The site on the TfoX N-terminal domain-containing protein of Rubellimicrobium mesophilum posed a common chemical problem. Its helices and loops mixed nonpolar side chains with polar groups, and a binder had to cover the former without leaving the latter stripped of water and unpaired. Every statement about binding here was inferred from computed structures, and nothing was measured.

Target sequence: MDLAMRDRDLEQRLRADLTTRDGITETTMFGSLAFLLRGNLLACASHEGLLARLGRGNEGWALALPGVTTPMSGTRSMKGWVRLPPGLAADPALRARVLDAATAFVASLPPK

Starting nanobody (VHH) sequence: EVQLVESGGGLVQAGGSLRLSCVASGITISTSVMAWYRQPPGNERDWVATILRGVIAYADSVKGRFTVSRDNAKNTLYLQMNSLEPEDTATYYCWDIYKNIWGQGTLVTVSS

Here is the predicted structure of the unmutated complex.
Amino acid sequence: MDLAMRDRDLEQRLRADLTTRDGITETTMFGSLAFLLRGNLLACASHEGLLARLGRGNEGWALALPGVTTPMSGTRSMKGWVRLPPGLAADPALRARVLDAATAFVASLPPK
Amino acid sequence: EVQLVESGGGLVQAGGSLRLSCVASGITISTSVMAWYRQPPGNERDWVATILRGVIAYADSVKGRFTVSRDNAKNTLYLQMNSLEPEDTATYYCWDIYKNIWGQGTLVTVSS
């Protein structure tokens, strides 16, 4: 059984925040809505909140917020990524700060 | 209008101490998410510390040497910097994350 669950409200909020930015595309990854910037994974929405790629060394300010964690891939931590729990991801000011930081980092990567 | 003003920077010898202040107007710092950043000459801004509701996190490079505090009556955020090293030379900024407002910065120079 696929245990991945979507958060349609968060998905809509991310679309509203991101659709005006150049180079954004959407896809589904592991049952979650994912946003790419020029082919590089930027952010994902799920029932566990907002996953965002801030880049190694750029995630400290966000990890200081209560409930923000480094996501895991199996047993390995995904350094440079953060997960905002749904309550924080619902905050438009914090979400904007996270998405702006993620956009800035991912824009520095070679397109795919 | 929200305004943040940093002060307390200057020239100090390695091993010395300084205390920086960030005076806020137009907001109440105890209800916001505040951060210290620094920008070494010719480099990008680096995260130093974040405070939210009394919970403080520090960058590894400053942990144990720097302490964040605040005085709510004066609406002021502090950064106590001890055991300063030449690598701490930078312009130091405070940042109101919710309002996305930065101060103008205060220069700290640590001589060997």

Residues are numbered sequentially along each chain, without an antibody numbering scheme. In the starting model, the binder's framework residues Y37 and W47 and its CDR3 residues W95 and I97 surrounded target W61. In CDR2, T50 and A57 lay against target A64, and L52 against L65 and P66. CDR3 also reached a second target helix, with Y98 on A93 and L94, and I97 and N100 on R97. Each variant was made from, and compared with, the best design so far, called the parent sequence.

## Variant 1: V33Y+A57L

The V33Y+A57L variant was predicted to be a looser binder than the parent sequence. In the parent, V33 of CDR1 had grazed target L65, and A57 had rested on target A64. Both mutations added bulk, but the variant had no reliable binding pose, and the loss could not be assigned to either one.

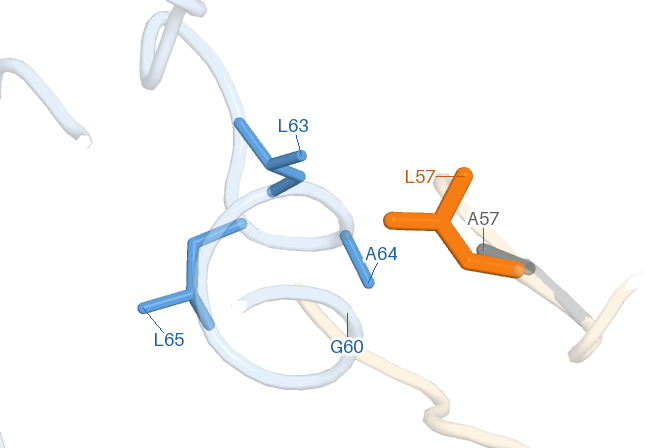
A57L overlaid on the parent's pose near target G60, L63, A64 and L65, with the old side chain gray, the new one orange and target residues blue. The close-ups each come from a single predicted structure, whose polar contacts are dashed; the text goes by what most predictions agree on, which may be fewer bonds.

## Variant 2: Y98R

The computed affinity of Y98R came out ahead of the parent's. Arginine kept the tyrosine's packing on target A93 and L94, and added a salt bridge to target D91 and a backbone hydrogen bond to target R97. Its hydrocarbon stem and charged tip probably suited a nonpolar patch bordered by an acid. Y98R was carried forward.

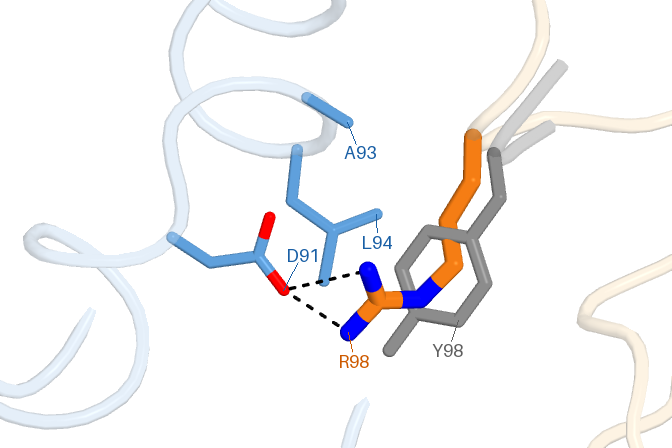
Y98R beside target D91, A93 and L94.

## Variant 3: V55M

With V55M, modelled binding held about steady. This CDR2 valine had made no consistent contact, whereas the longer methionine reached target P66. The added contact brought no clear benefit, and valine was retained.

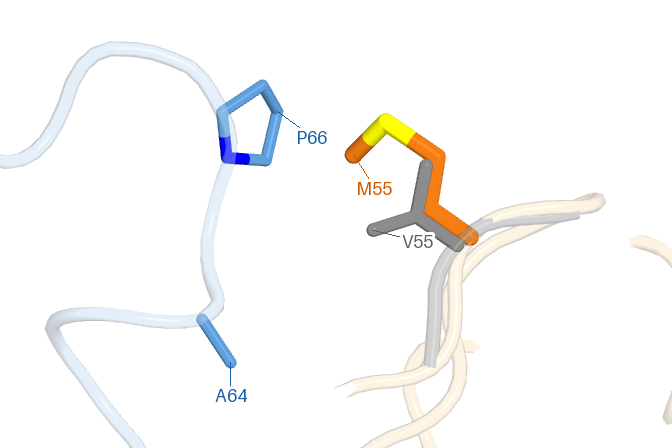
V55M near target A64 and P66.

## Variant 4: N100Q

The predicted interaction of N100Q lost much of the parent's strength. Asparagine had lain against target R97, and with glutamine no dependable pose emerged. The two amides differ by one methylene group, which suggested little tolerance for extra length here.

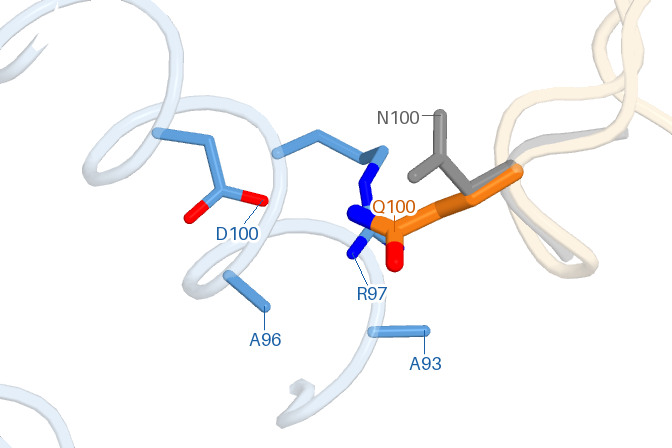
N100Q overlaid on the parent's pose near target A93, A96, R97 and D100.

## Variant 5: I97V+R98N

Prediction placed I97V+R98N far below the parent sequence, with no settled pose. Binder I97 had bridged target W61 and R97, and valine offered one carbon fewer for that task. Asparagine at 98 lacked the charge and reach that had paired arginine with target D91. Either change could have been responsible.

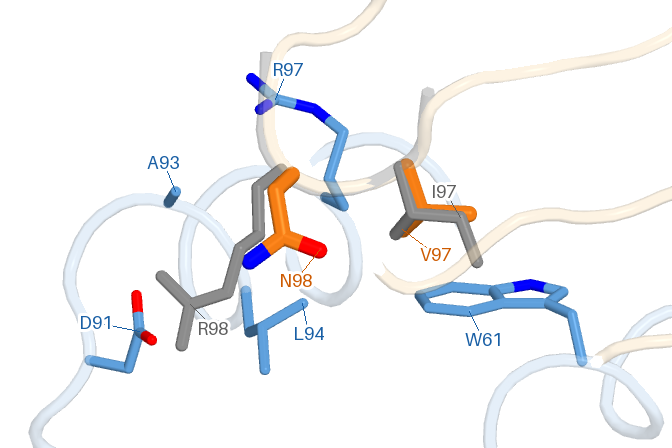
I97V+R98N with target W61, D91, A93, L94 and R97.

## Variant 6: V55D

V55D was expected to bind about as tightly as the parent sequence. Neither valine nor aspartate touched the target consistently. Together with the methionine result, this suggested that position 55 lay at the margin of the interface, and the parent was kept.

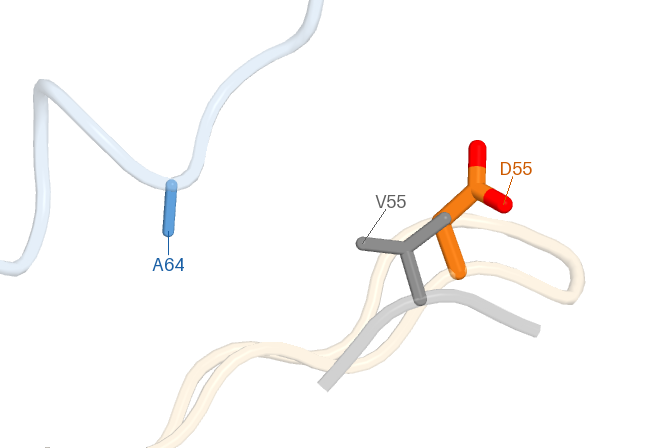
V55D near target A64.

## Variant 7: N100R

In computed affinity, N100R came out far behind the parent, and its position on the target was uncertain. A long cation had replaced the small amide beside target R97. Charge repulsion was plausible, but neutral glutamine had also fared badly, making length the simpler shared explanation.

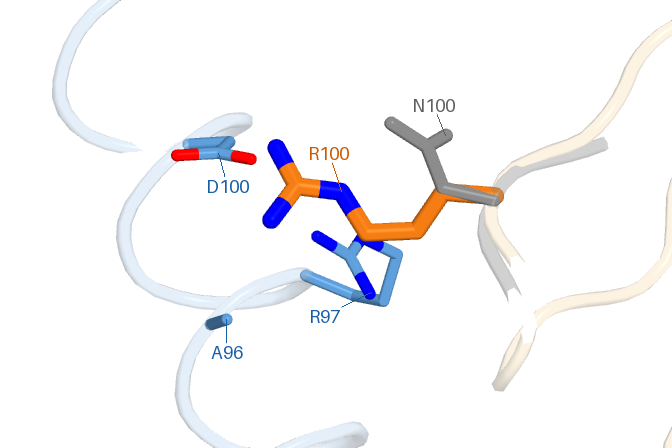
N100R overlaid on the parent's pose near target A96, R97 and D100.

## Variant 8: W95N

With W95N, modelled binding dropped sharply and no trustworthy pose remained. The binder's tryptophan had packed against target W61. A small polar amide could not supply an indole's broad surface, so the mutation probably left that target ring poorly covered.

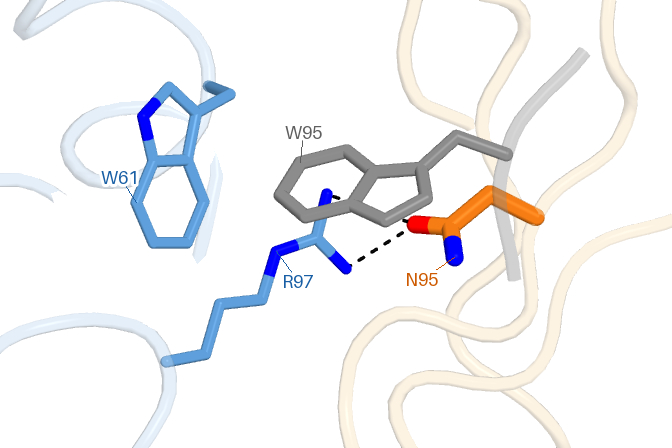
W95N with target W61 and R97.

## Variant 9: R98H

The interaction predicted for R98H was far weaker than the parent's, and its geometry was unresolved. Histidine is shorter than arginine and mostly uncharged at neutral pH. It was therefore unlikely to maintain the salt bridge to target D91 while covering A93 and L94.

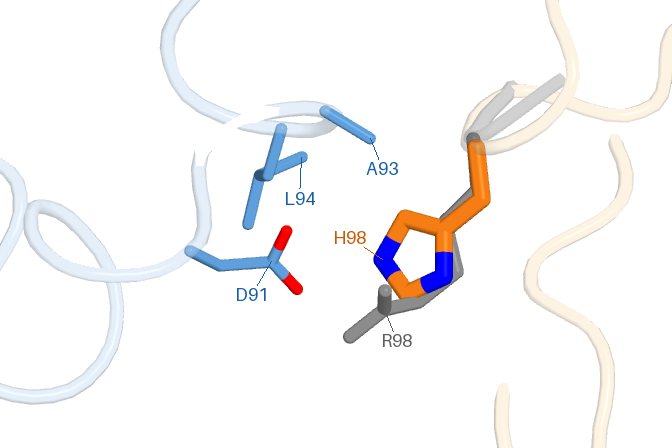
R98H beside target D91, A93 and L94.

## Variant 10: A57L+R98Y

The model put A57L+R98Y far below the parent sequence and found no convincing pose. Restoring tyrosine gave up the charge that had paired with target D91. It also made this variant simply the starting design plus A57L. Since the starting design had a defined interface, leucine appeared to be a liability of its own at the position facing target A64.

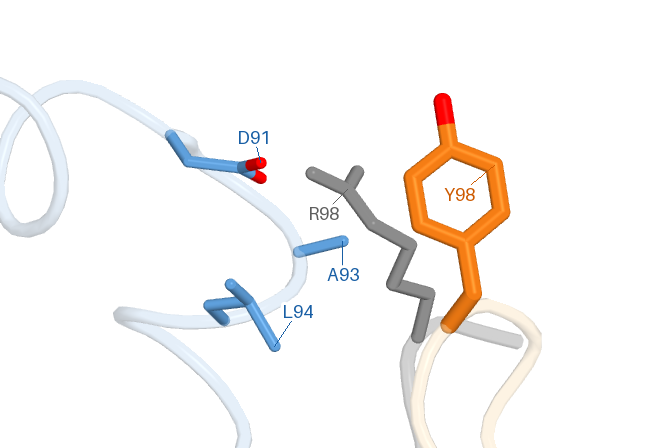
R98Y overlaid on the parent's pose beside target D91, A93 and L94.

## Variant 11: L52V+W95P

L52V+W95P was predicted to be a much looser binder than the parent and could not be placed reliably. Valine shortened the side chain that had rested on target P66, while proline removed the indole from target W61 and constrained the CDR3 backbone. The W95N result made proline a likely contributor, although the two effects were not separated.

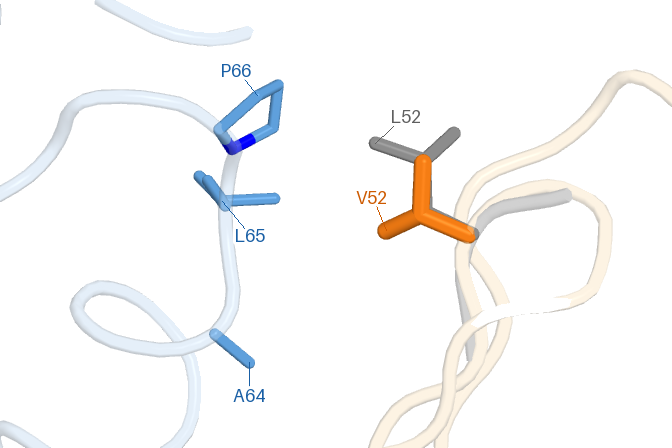
L52V overlaid on the parent's pose near target A64, L65 and P66.

## Variant 12: R98L

The expected affinity of R98L fell well behind the parent's, without a secure pose. Leucine could in principle pack on target A93 and L94, but it had no charge to offer D91. Nonpolar surface alone apparently could not replace arginine.

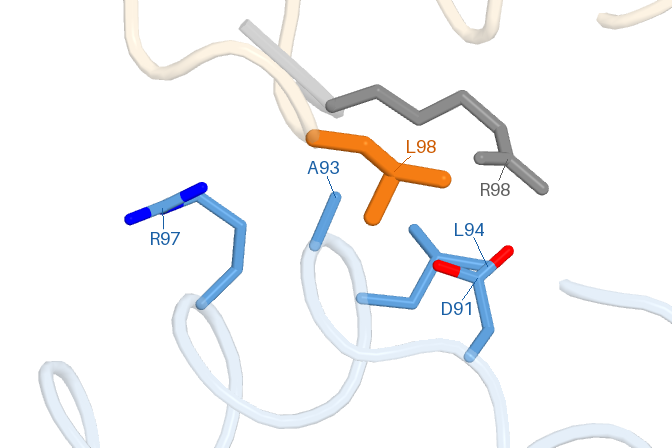
R98L overlaid on the parent's pose beside target D91, A93, L94 and R97.

## Variant 13: L52S+A57K

With L52S+A57K, modelled binding rose. Leucine had packed on target P66, whereas serine only brushed L65 and P66, and lysine lay on target A64 as alanine had. These contacts did not explain the gain, and neither mutation could be credited alone. Lysine's acceptance did suggest that leucine's difficulty at 57 was more than a matter of size. Both mutations were carried forward.

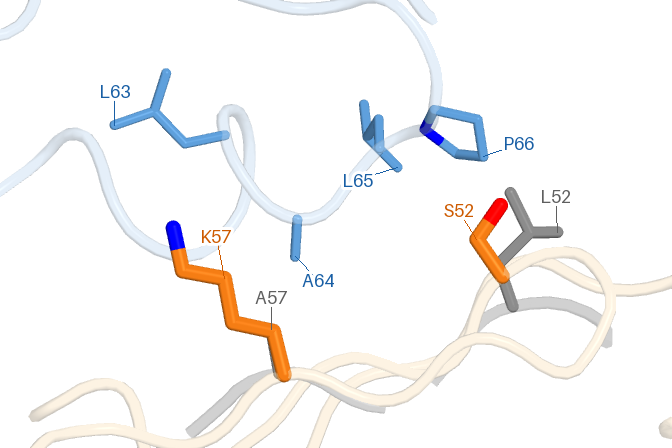
L52S+A57K with target L63, A64, L65 and P66.

## Variant 14: R98V

The computed interaction of R98V lost a great deal of strength against the new parent, and no clear pose was found. Short, branched valine could neither pair with target D91 nor easily span A93 and L94. Like the other replacements for arginine, it lacked a long reach ending in a positive charge.

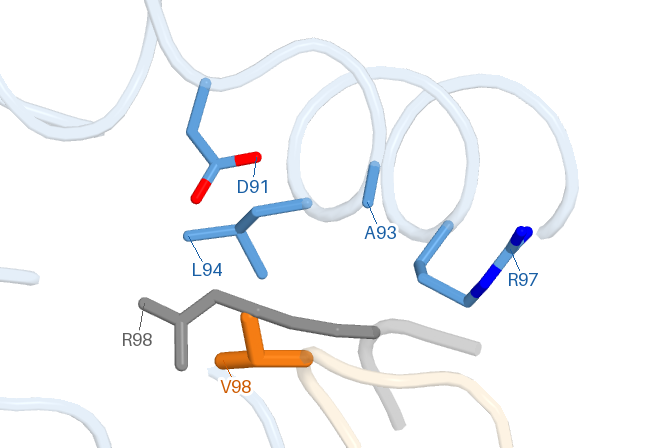
R98V beside target D91, A93, L94 and R97.

## Variant 15: T50K

Prediction placed T50K far below the parent sequence, with its binding mode undetermined. Threonine had sat against target A64, next to the cluster around target W61. Lysine probably crowded this space or brought a charge into it without a partner.

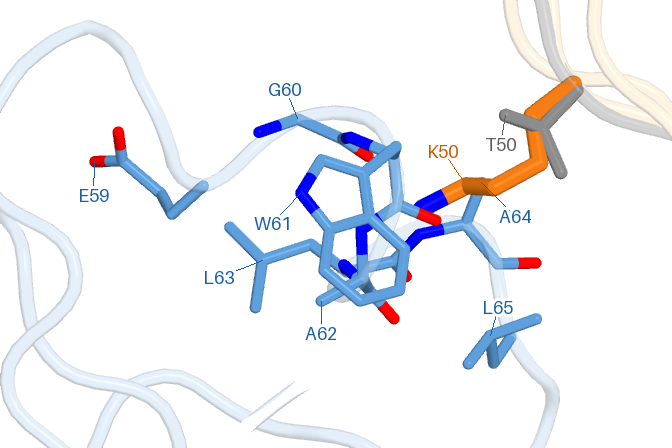
T50K overlaid on the parent's pose along target residues E59 to L65.

## Variant 16: S52N

S52N was modelled as a much looser binder than the parent. Asparagine kept serine's faint contact with target P66 but lost the one with L65. So small a change in contacts did not account for so large a drop, and serine was retained.

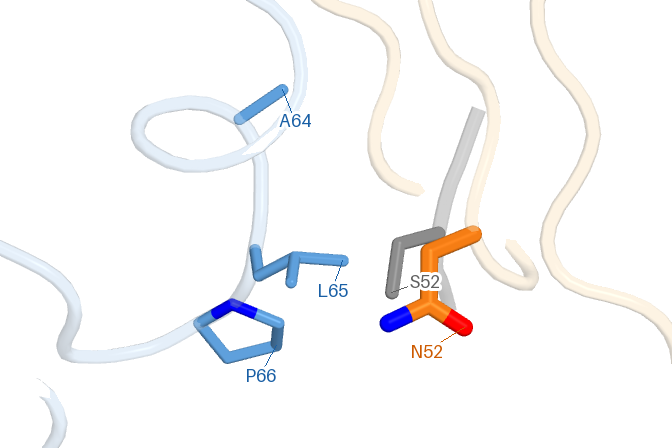
S52N near target A64, L65 and P66.

## Variant 17: V33Y

The predicted affinity of V33Y came out far ahead of the parent's. Where valine had only grazed target L65, tyrosine packed on L65, P66 and L94, linking the target's loop to its second helix. CDR2 gained contacts too: binder T50 formed a hydrogen bond to the backbone of target W61, while binder S52 formed one to the backbone of target A64 and packed on L65. The ring probably filled a nonpolar gap and helped seat CDR2.

The same mutation had been part of a weaker design in variant 1, where it was paired with A57L and the parent lacked the mutations at 52 and 98. Either difference could have masked its value. V33Y was carried forward.

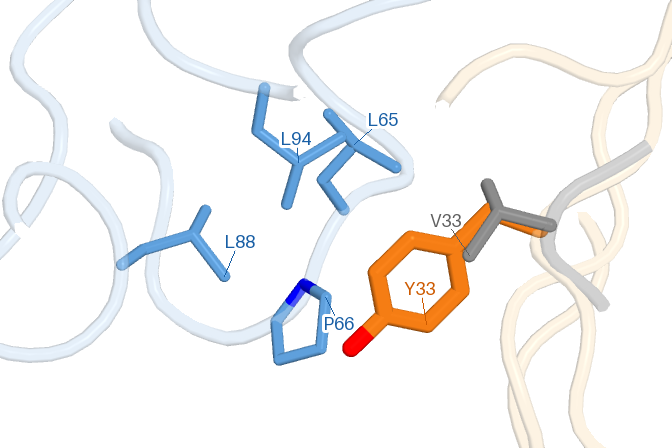
V33Y with target L65, P66, L88 and L94.

## What the predictions favored

The best design combined V33Y+L52S+A57K+Y98R. It was predicted to bind far better than the starting design, with a confidently modelled interface.

Final sequence: EVQLVESGGGLVQAGGSLRLSCVASGITISTSYMAWYRQPPGNERDWVATISRGVIKYADSVKGRFTVSRDNAKNTLYLQMNSLEPEDTATYYCWDIRKNIWGQGTLVTVSS

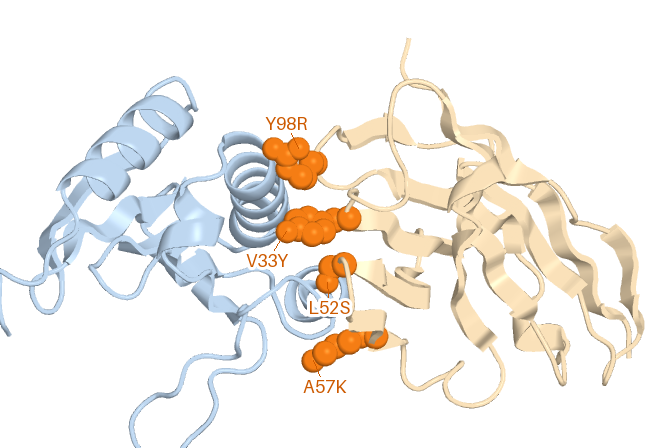
The final complex, with the target pale blue, the binder pale orange and the side chains that differ from the start as orange spheres.

The predictions favored large nonpolar side chains around target W61, supplied by binder Y37, W47, W95 and I97, although of these only W95 was mutated alone. They also favored an aromatic ring at binder position 33 to cover target L65, P66 and L94. At binder position 98, arginine outperformed every alternative tried, probably because it combined packing on target A93 and L94 with a salt bridge to D91.

Elsewhere, compact polar residues were preferred: binder T50 and S52 for hydrogen bonds to the target backbone, and binder N100 against target R97. Lysine was accommodated at binder position 57, over target L63 and A64, while position 55 mattered little. The changes to avoid, according to the models, were longer side chains at 50 or 100, asparagine at 52, leucine at 57, and loss of the tryptophan at 95 or the arginine at 98.